# Designing a minibinder against FliS

The target is the flagellar protein FliS from Chloroflexota.

Target sequence: MSNLLATQTYRANQVNGASPLDLLLMTYDAALIGCGQNNLSRTINALNLLRDSLDFSYDQEIALGFFRLYQYCADLARKGEFDEVATILRELRDAWAQVKEQYNPAQSLNNIAPSASPQQTPILAQLITAV

Starting binder: MIKEIIKIFIELFVEFLSEGGDPEEFAEYMDETVKEKFGDDPVSKRVKNLFIVMYQQEFSIEEKFEELLEEE

Here is the predicted structure of the unmutated complex.
Amino acid sequence: MSNLLATQTYRANQVNGASPLDLLLMTYDAALIGCGQNNLSRTINALNLLRDSLDFSYDQEIALGFFRLYQYCADLARKGEFDEVATILRELRDAWAQVKEQYNPAQSLNNIAPSASPQQTPILAQLITAV
Amino acid sequence: MIKEIIKIFIELFVEFLSEGGDPEEFAEYMDETVKEKFGDDPVSKRVKNLFIVMYQQEFSIEEKFEELLEEE
Repeated sequence: MSNLLATQTYRANQVNGASPLDLLLMTYDAALIGCGQNNLSRTINALNLLRDSLDFSYDQEIALGFFRLYQYCADLARKGEFDEVATILRELRDAWAQVKEQYNPAQSLNNIAPSASPQQTPILAQLITAV
Repeated sequence: MIKEIIKIFIELFVEFLSEGGDPEEFAEYMDETVKEKFGDDPVSKRVKNLFIVMYQQEFSIEEKFEELLEEE
């Protein structure tokens, strides 16, 4: 069975620039929906996708940081701490959503606000400085 | 300072995406651009690598997402 449509959609979005990072953001949103429903299986499946999609060949330390963070979230979910998981994942999701919002140059030129910087992303900053 | 570096890199990332490209091309673009703008500054290199890891993760999720659909 062919999955060419999903691949073509991703490449078309990448070429047109309409939805970069869209699948990553959708995966974070799936985990957040799972958290809101207290649905362990949905939350864990999304977290496992995030963990298993990491590429360790380019920067092993940063990839390990994300790996550990996703595992920590999975551990929290297994304890029923879905609100804490959602808080962590929302911070990451919102950081990358800002990248997507700025990607559309026609809209960015019309809507460039001086304060539209990425808000603080303490988890990402910790990953950058952990070494 | 890290927030300011992240802001610059988001602008570079958006500029690259406007031209199109795949994760390997992005890594080359960022390696060259970061070296020209920041030299061998270790913080800038790590922020660069963070963006590359995330972009590679986005590309990998499509493949994993297709696997999930087949299981359902």

Every structure and binding outcome here comes from computation, not measurement.

## The hydrophobic faces of binder helices 1 and 3

Problem: Do the binder mutations p.Lys3Glu and p.Leu50Phe leave binding intact?

Solution: Yes, and they improve predicted binding, making this mutant the working design. On helix 3, Phe50 keeps leucine's contacts with target Ile62, Trp96 and Ile128 and adds Phe66, Leu127 and Val131, plausibly filling a hydrophobic pocket better. Glu3 also reaches target Thr121 and the pose shifts, so credit cannot be assigned.

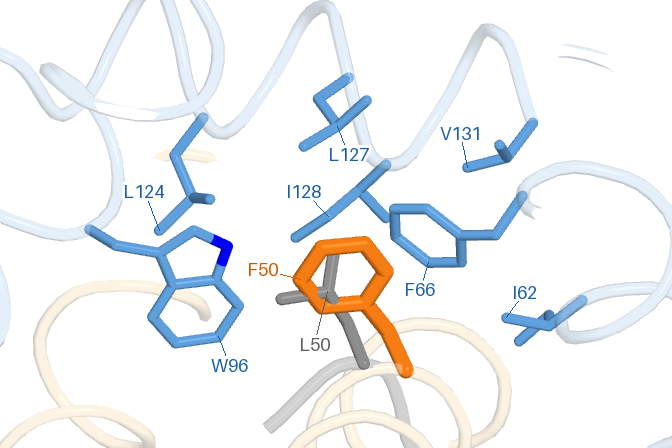
p.Leu50Phe, old side chain gray and new orange, with target Ile62, Phe66, Trp96 and Ile128 in blue. Here and below, any dashes link polar atoms that lie close in one sampled model; only those that persist from model to model count as bonds in the text.

Problem: Does p.Val14Leu improve binding, or is it a liability?

Solution: Neither; it is predicted to be neutral and is not kept. The longer side chain stays against target Tyr103 and trades Gln102 for Val99.

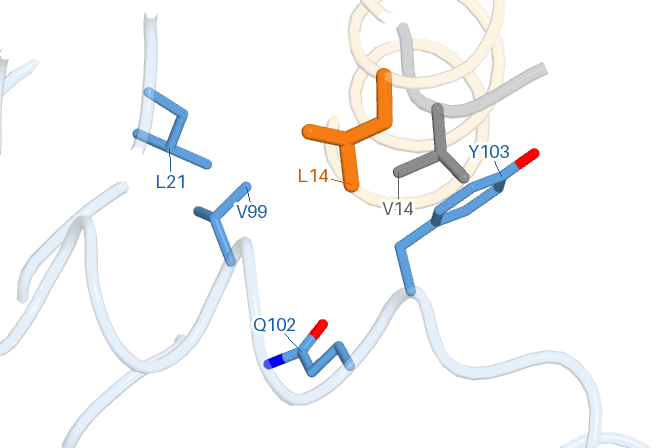
p.Val14Leu beside target Val99, Gln102 and Tyr103.

Problem: Are p.Val14Asn, p.Phe50Trp and p.Lys64Gly likely to reinforce the interaction?

Solution: No, they are predicted to undermine it severely. No reliable pose emerges, so contacts cannot explain why. Tryptophan may crowd the pocket, while asparagine adds polarity and glycine may loosen helix 3.

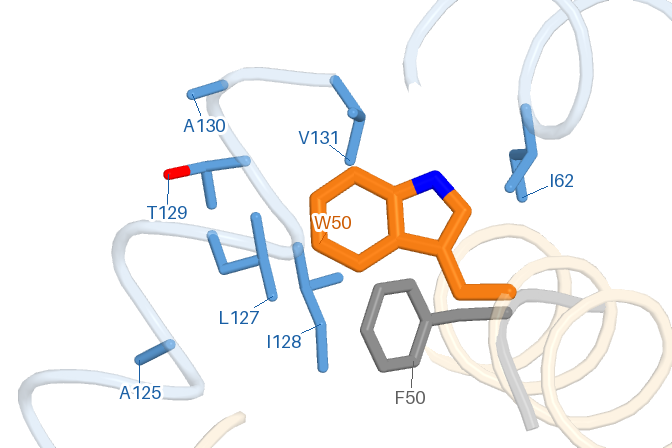
p.Phe50Trp, overlaid on the earlier pose, with target Ile62, Leu127 and Ile128.

Problem: If built, would a mutant with p.Ile6Gln and p.Phe50His beat the working design?

Solution: Probably not; it is predicted to fall far short and cannot be placed with confidence. Both mutations put polar groups where hydrophobic side chains meet target Ile128 and its neighbours, a possible cause.

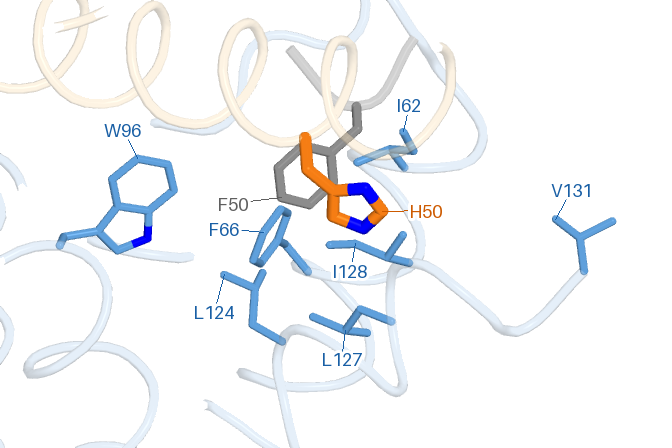
p.Phe50His with target Phe66, Trp96 and Ile128.

Problem: Do p.Ile10Phe and p.Leu17Ile leave binding intact?

Solution: No, they impair modelled binding. Phe10 adds target Trp96 and Leu124, but binder residue 17 loses target Tyr103, and binder Ile6 loses target Thr121 and Leu124. The ring may displace neighbouring packing.

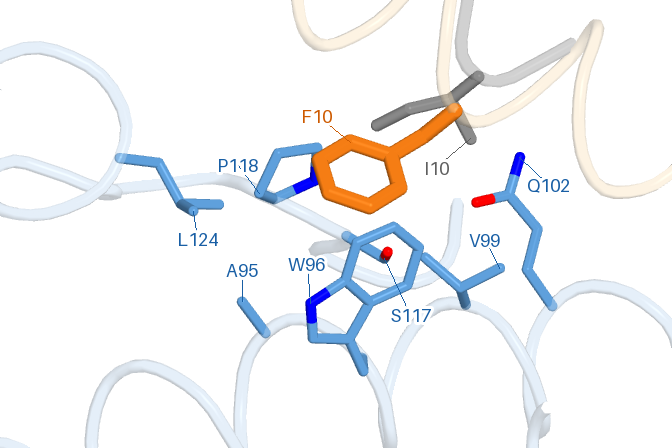
p.Ile10Phe near target Trp96, Val99 and Leu124.

Problem: Do p.Glu11Asn, p.Phe16His and p.Glu58Ile improve binding, or are they a liability?

Solution: They improve predicted binding, and all enter the working design. Ile58 rests on target Pro20 and Leu24, dropping Leu21; this nonpolar patch plausibly prefers isoleucine to a charged glutamate. Binder Asn11 only grazes target Tyr103 and binder His16 makes no lasting contact, though either could contribute.

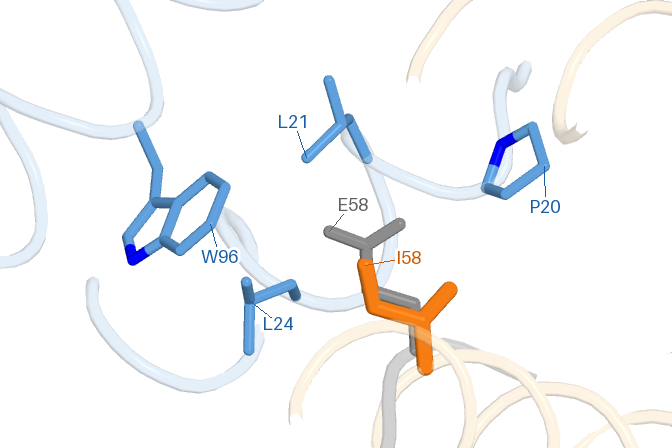
p.Glu58Ile with target Pro20, Leu21 and Leu24.

## Hydrogen bonds and the packing around them

Problem: Are p.Phe13Met and p.Arg46Leu likely to reinforce the interaction?

Solution: No, the computed interaction is much weaker. Leucine cannot make arginine's hydrogen bonds to the target backbone at Ile128 and Val131, a likely cost. Met13 adds target Val99, while binder Phe50 loses target Trp96.

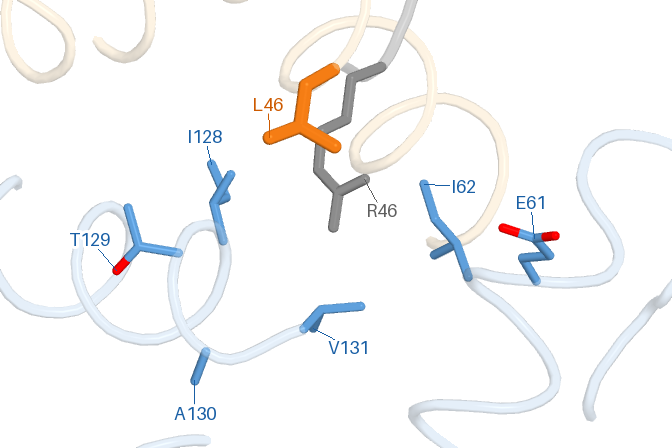
p.Arg46Leu near target Ile128 and Val131.

Problem: Would a mutant carrying p.Val53Ala and p.Glu62Gln outdo the working design?

Solution: Probably not; its predicted binding falls short. The smaller Ala53 keeps target Ile62 but loses Ala63, suggesting underpacking. Binder residue 62 touches target Leu23 either way.

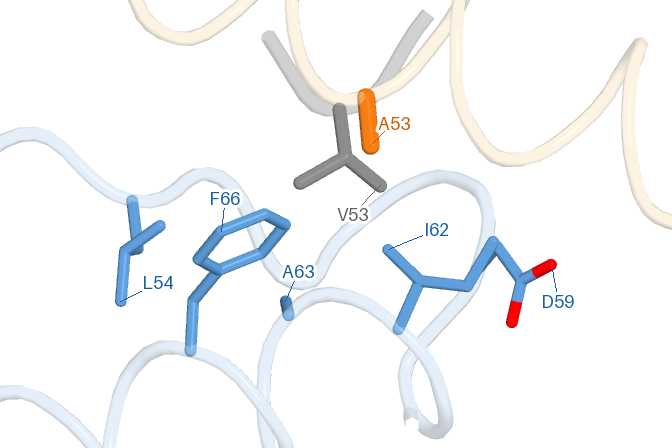
p.Val53Ala beside target Ile62 and Ala63.

Problem: Does p.Glu15Asp leave binding intact?

Solution: Yes, predicted binding is essentially untouched, and Glu15 stays. The shorter acid gives up only a glancing contact with target Tyr103.

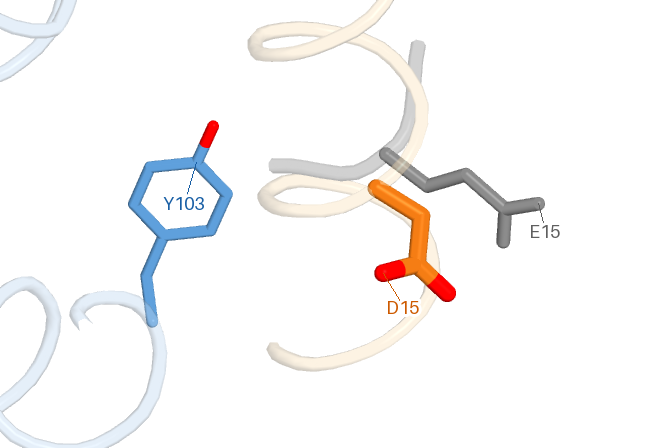
p.Glu15Asp near target Tyr103.

Problem: Do p.Ile6Val, p.Glu24Tyr and p.Gln57Arg help binding or hinder it?

Solution: They are a predicted liability. Arg57 exchanges hydrogen bonds to target Ser53 and the Leu50 backbone for bonding to Tyr70. The shorter Val6 loses target Leu124 and Ile128, while binder Tyr24 stays off the interface.

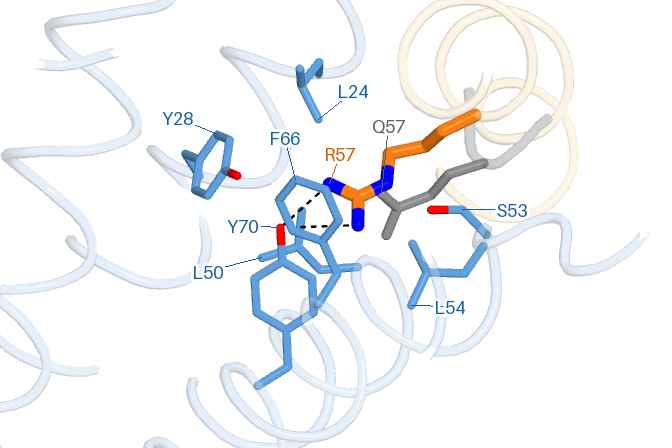
p.Gln57Arg among target Leu50, Ser53 and Tyr70.

Problem: Is the interaction likely to be reinforced by p.Arg46Tyr, p.Gln56Pro and p.Lys64Arg?

Solution: No, it is expected to weaken. Tyr46 keeps the hydrogen bond to the target backbone at Ile128 but not Val131. Pro56 adds target Tyr58 yet may strain helix 3, and Arg64 simply retains target Leu49.

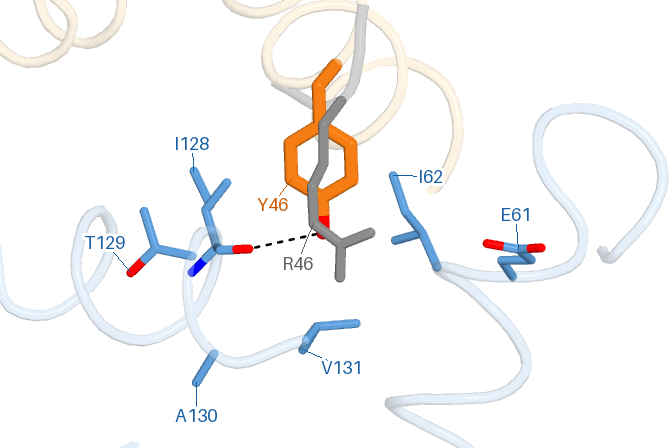
p.Arg46Tyr with target Ile62, Ile128 and Val131.

Problem: If built, would the p.Phe13Trp mutant beat the working design?

Solution: Probably not; it is predicted to bind less well. The larger ring adds target Leu21 and Val99 alongside Trp96, but binder Ile2 and Ile61 lose target Ala125 and Ser53, respectively. Local bulk may disturb the wider fit.

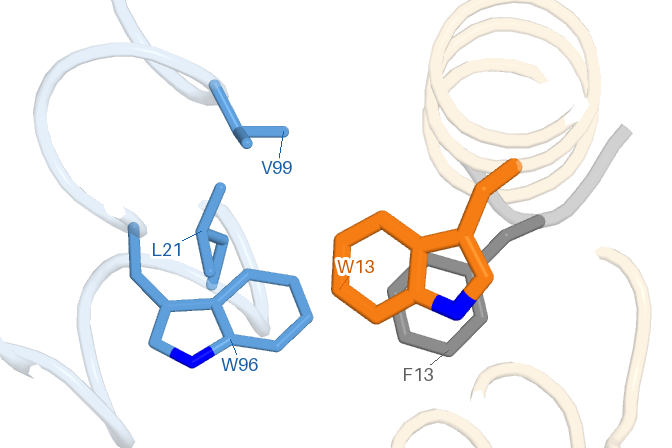
p.Phe13Trp beside target Leu21, Trp96 and Val99.

## Along helix 3

Problem: Do p.Leu17Ile, p.Ala27Thr and p.Ile61Lys leave binding intact?

Solution: No, they greatly impair predicted binding, leaving no trustworthy pose. The original residues touch target Pro20, Tyr58, and Leu23 with Ser53, respectively. A charge against target Leu23 may be costly, but the cause is unresolved.

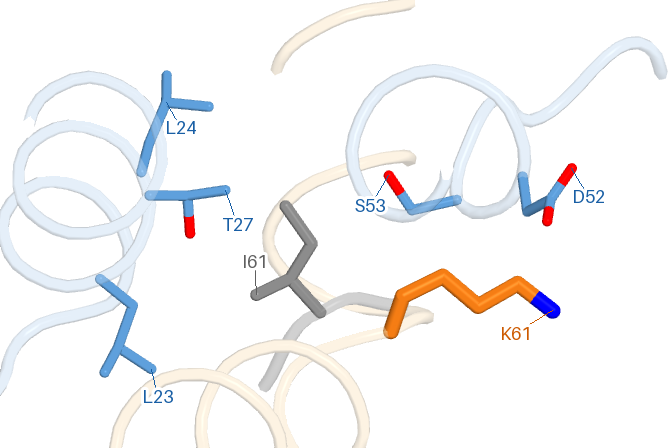
p.Ile61Lys with target Leu23, Leu24 and Ser53.

Problem: Do p.Glu15Val, p.Val53Trp and p.Glu62Ile improve binding, or are they a liability?

Solution: They are a liability in the prediction. Trp53 reaches target Leu54, Phe66 and the Asp55 backbone, but the pose shifts and binder Asn49 loses its hydrogen bond to target Asp59, suggesting crowding. Val15 makes no stable contact, and binder Ile62 retains target Leu23.

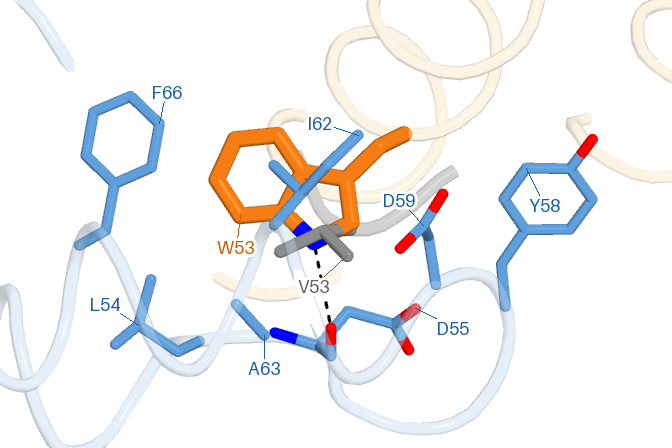
p.Val53Trp among target Leu54, Asp55, Asp59 and Phe66.

Problem: Are p.Gln57His and p.Glu71Asn likely to reinforce the interaction?

Solution: Yes, it is predicted to strengthen, and both are carried forward. His57 lies against target Leu50, Ser53 and Leu54, hydrogen bonding to Tyr70 and the Ser53 backbone. Arginine also reaches target Tyr70, so the compact ring's fit may matter more than that bond. Binder Asn71 has no steady partner, but its effect is not isolated.

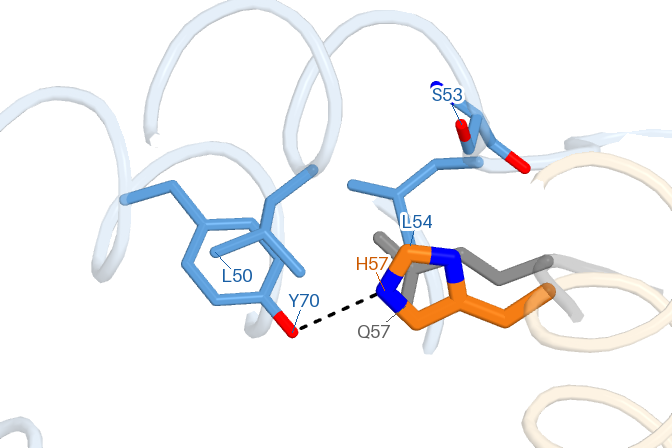
p.Gln57His with target Leu50, Ser53, Leu54 and Tyr70.

Problem: Would the p.Ser60Lys mutant bind better than the working design?

Solution: Most likely, yes; predicted binding improves and the mutation is kept. Lys60 gives up serine's hydrogen bond to the target Ser53 backbone, but still touches that residue and extends to Asp55. Opposite charges may help, although no salt bridge is modelled.

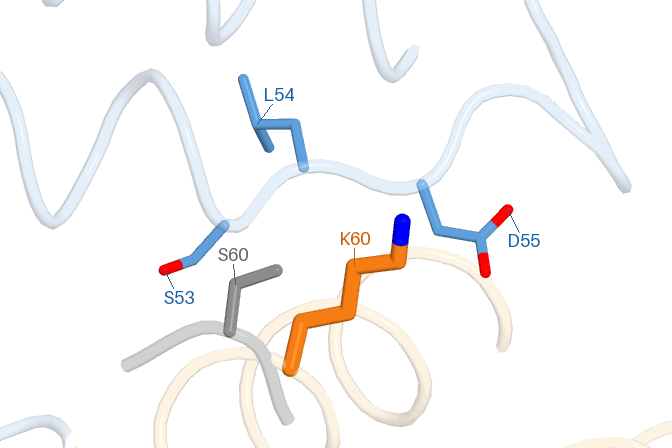
p.Ser60Lys beside target Ser53 and Asp55.

## Helix 1 beside target Tyr103

Problem: In this new background, does p.Val14Leu leave binding intact?

Solution: Yes, computed binding is essentially unchanged, and Val14 stays. Leucine adds target Val99 to Tyr103, while contacts elsewhere come and go, perhaps cancelling out.

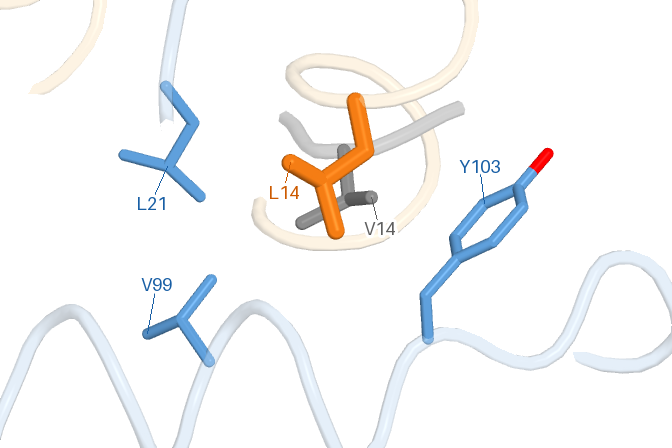
p.Val14Leu near target Leu21, Val99 and Tyr103.

Problem: Does p.Glu15Asp now improve binding, or is it a liability?

Solution: Neither; it is again predicted to be neutral and is not adopted. Asp15 gains a hydrogen bond to target Tyr103, which may merely replace bonding to water.

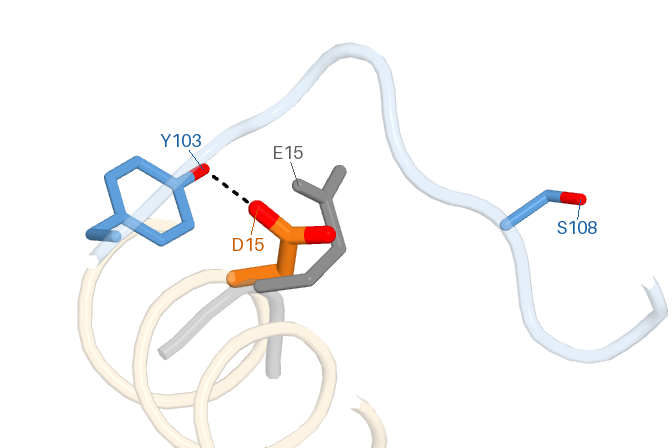
p.Glu15Asp with target Tyr103 and Ser108.

## The whole interface

The best design carries p.Lys3Glu, p.Glu11Asn, p.Phe16His, p.Leu50Phe, p.Gln57His, p.Glu58Ile, p.Ser60Lys and p.Glu71Asn. Its interface is confidently modelled, and its predicted binding is far better than the starting binder's.

Final binder: MIEEIIKIFINLFVEHLSEGGDPEEFAEYMDETVKEKFGDDPVSKRVKNFFIVMYQHIFKIEEKFEELLENE

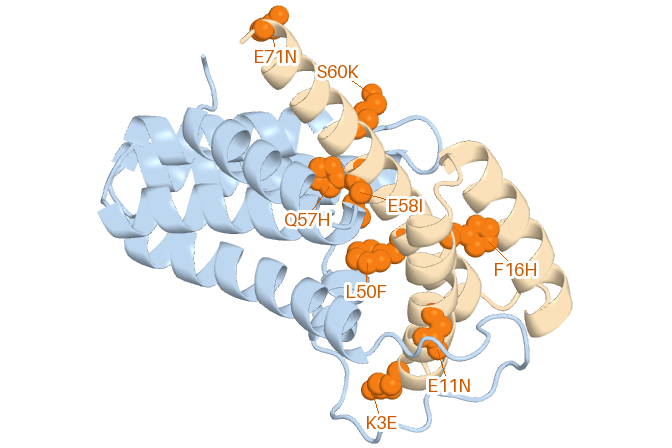
The final complex, target pale blue and binder pale orange, with side chains changed from the start as orange spheres.

The predictions favor a hydrophobic core with binder Phe50 among target Ile62, Phe66, Trp96 and Ile128. Around it they favor the binder's Ile6, Ile10, Phe13 and Val53, with Ile58 on target Pro20 and Leu24.

They also favor well-placed polar side chains: binder Arg46 on the target's C-terminal backbone, Asn49 at target Asp59, His57 between target Ser53 and Tyr70, and Lys60 beside target Asp55. Binder positions 14 and 15 tolerate conservative swaps.

They disfavor tryptophan at binder position 13. Less certainly, because the mutations come in groups, they disfavor extra bulk at 10, 50 or 53, smaller side chains at 6 or 53, polar ones at 6, 50 or 61, losing Arg46, and proline or glycine within helix 3.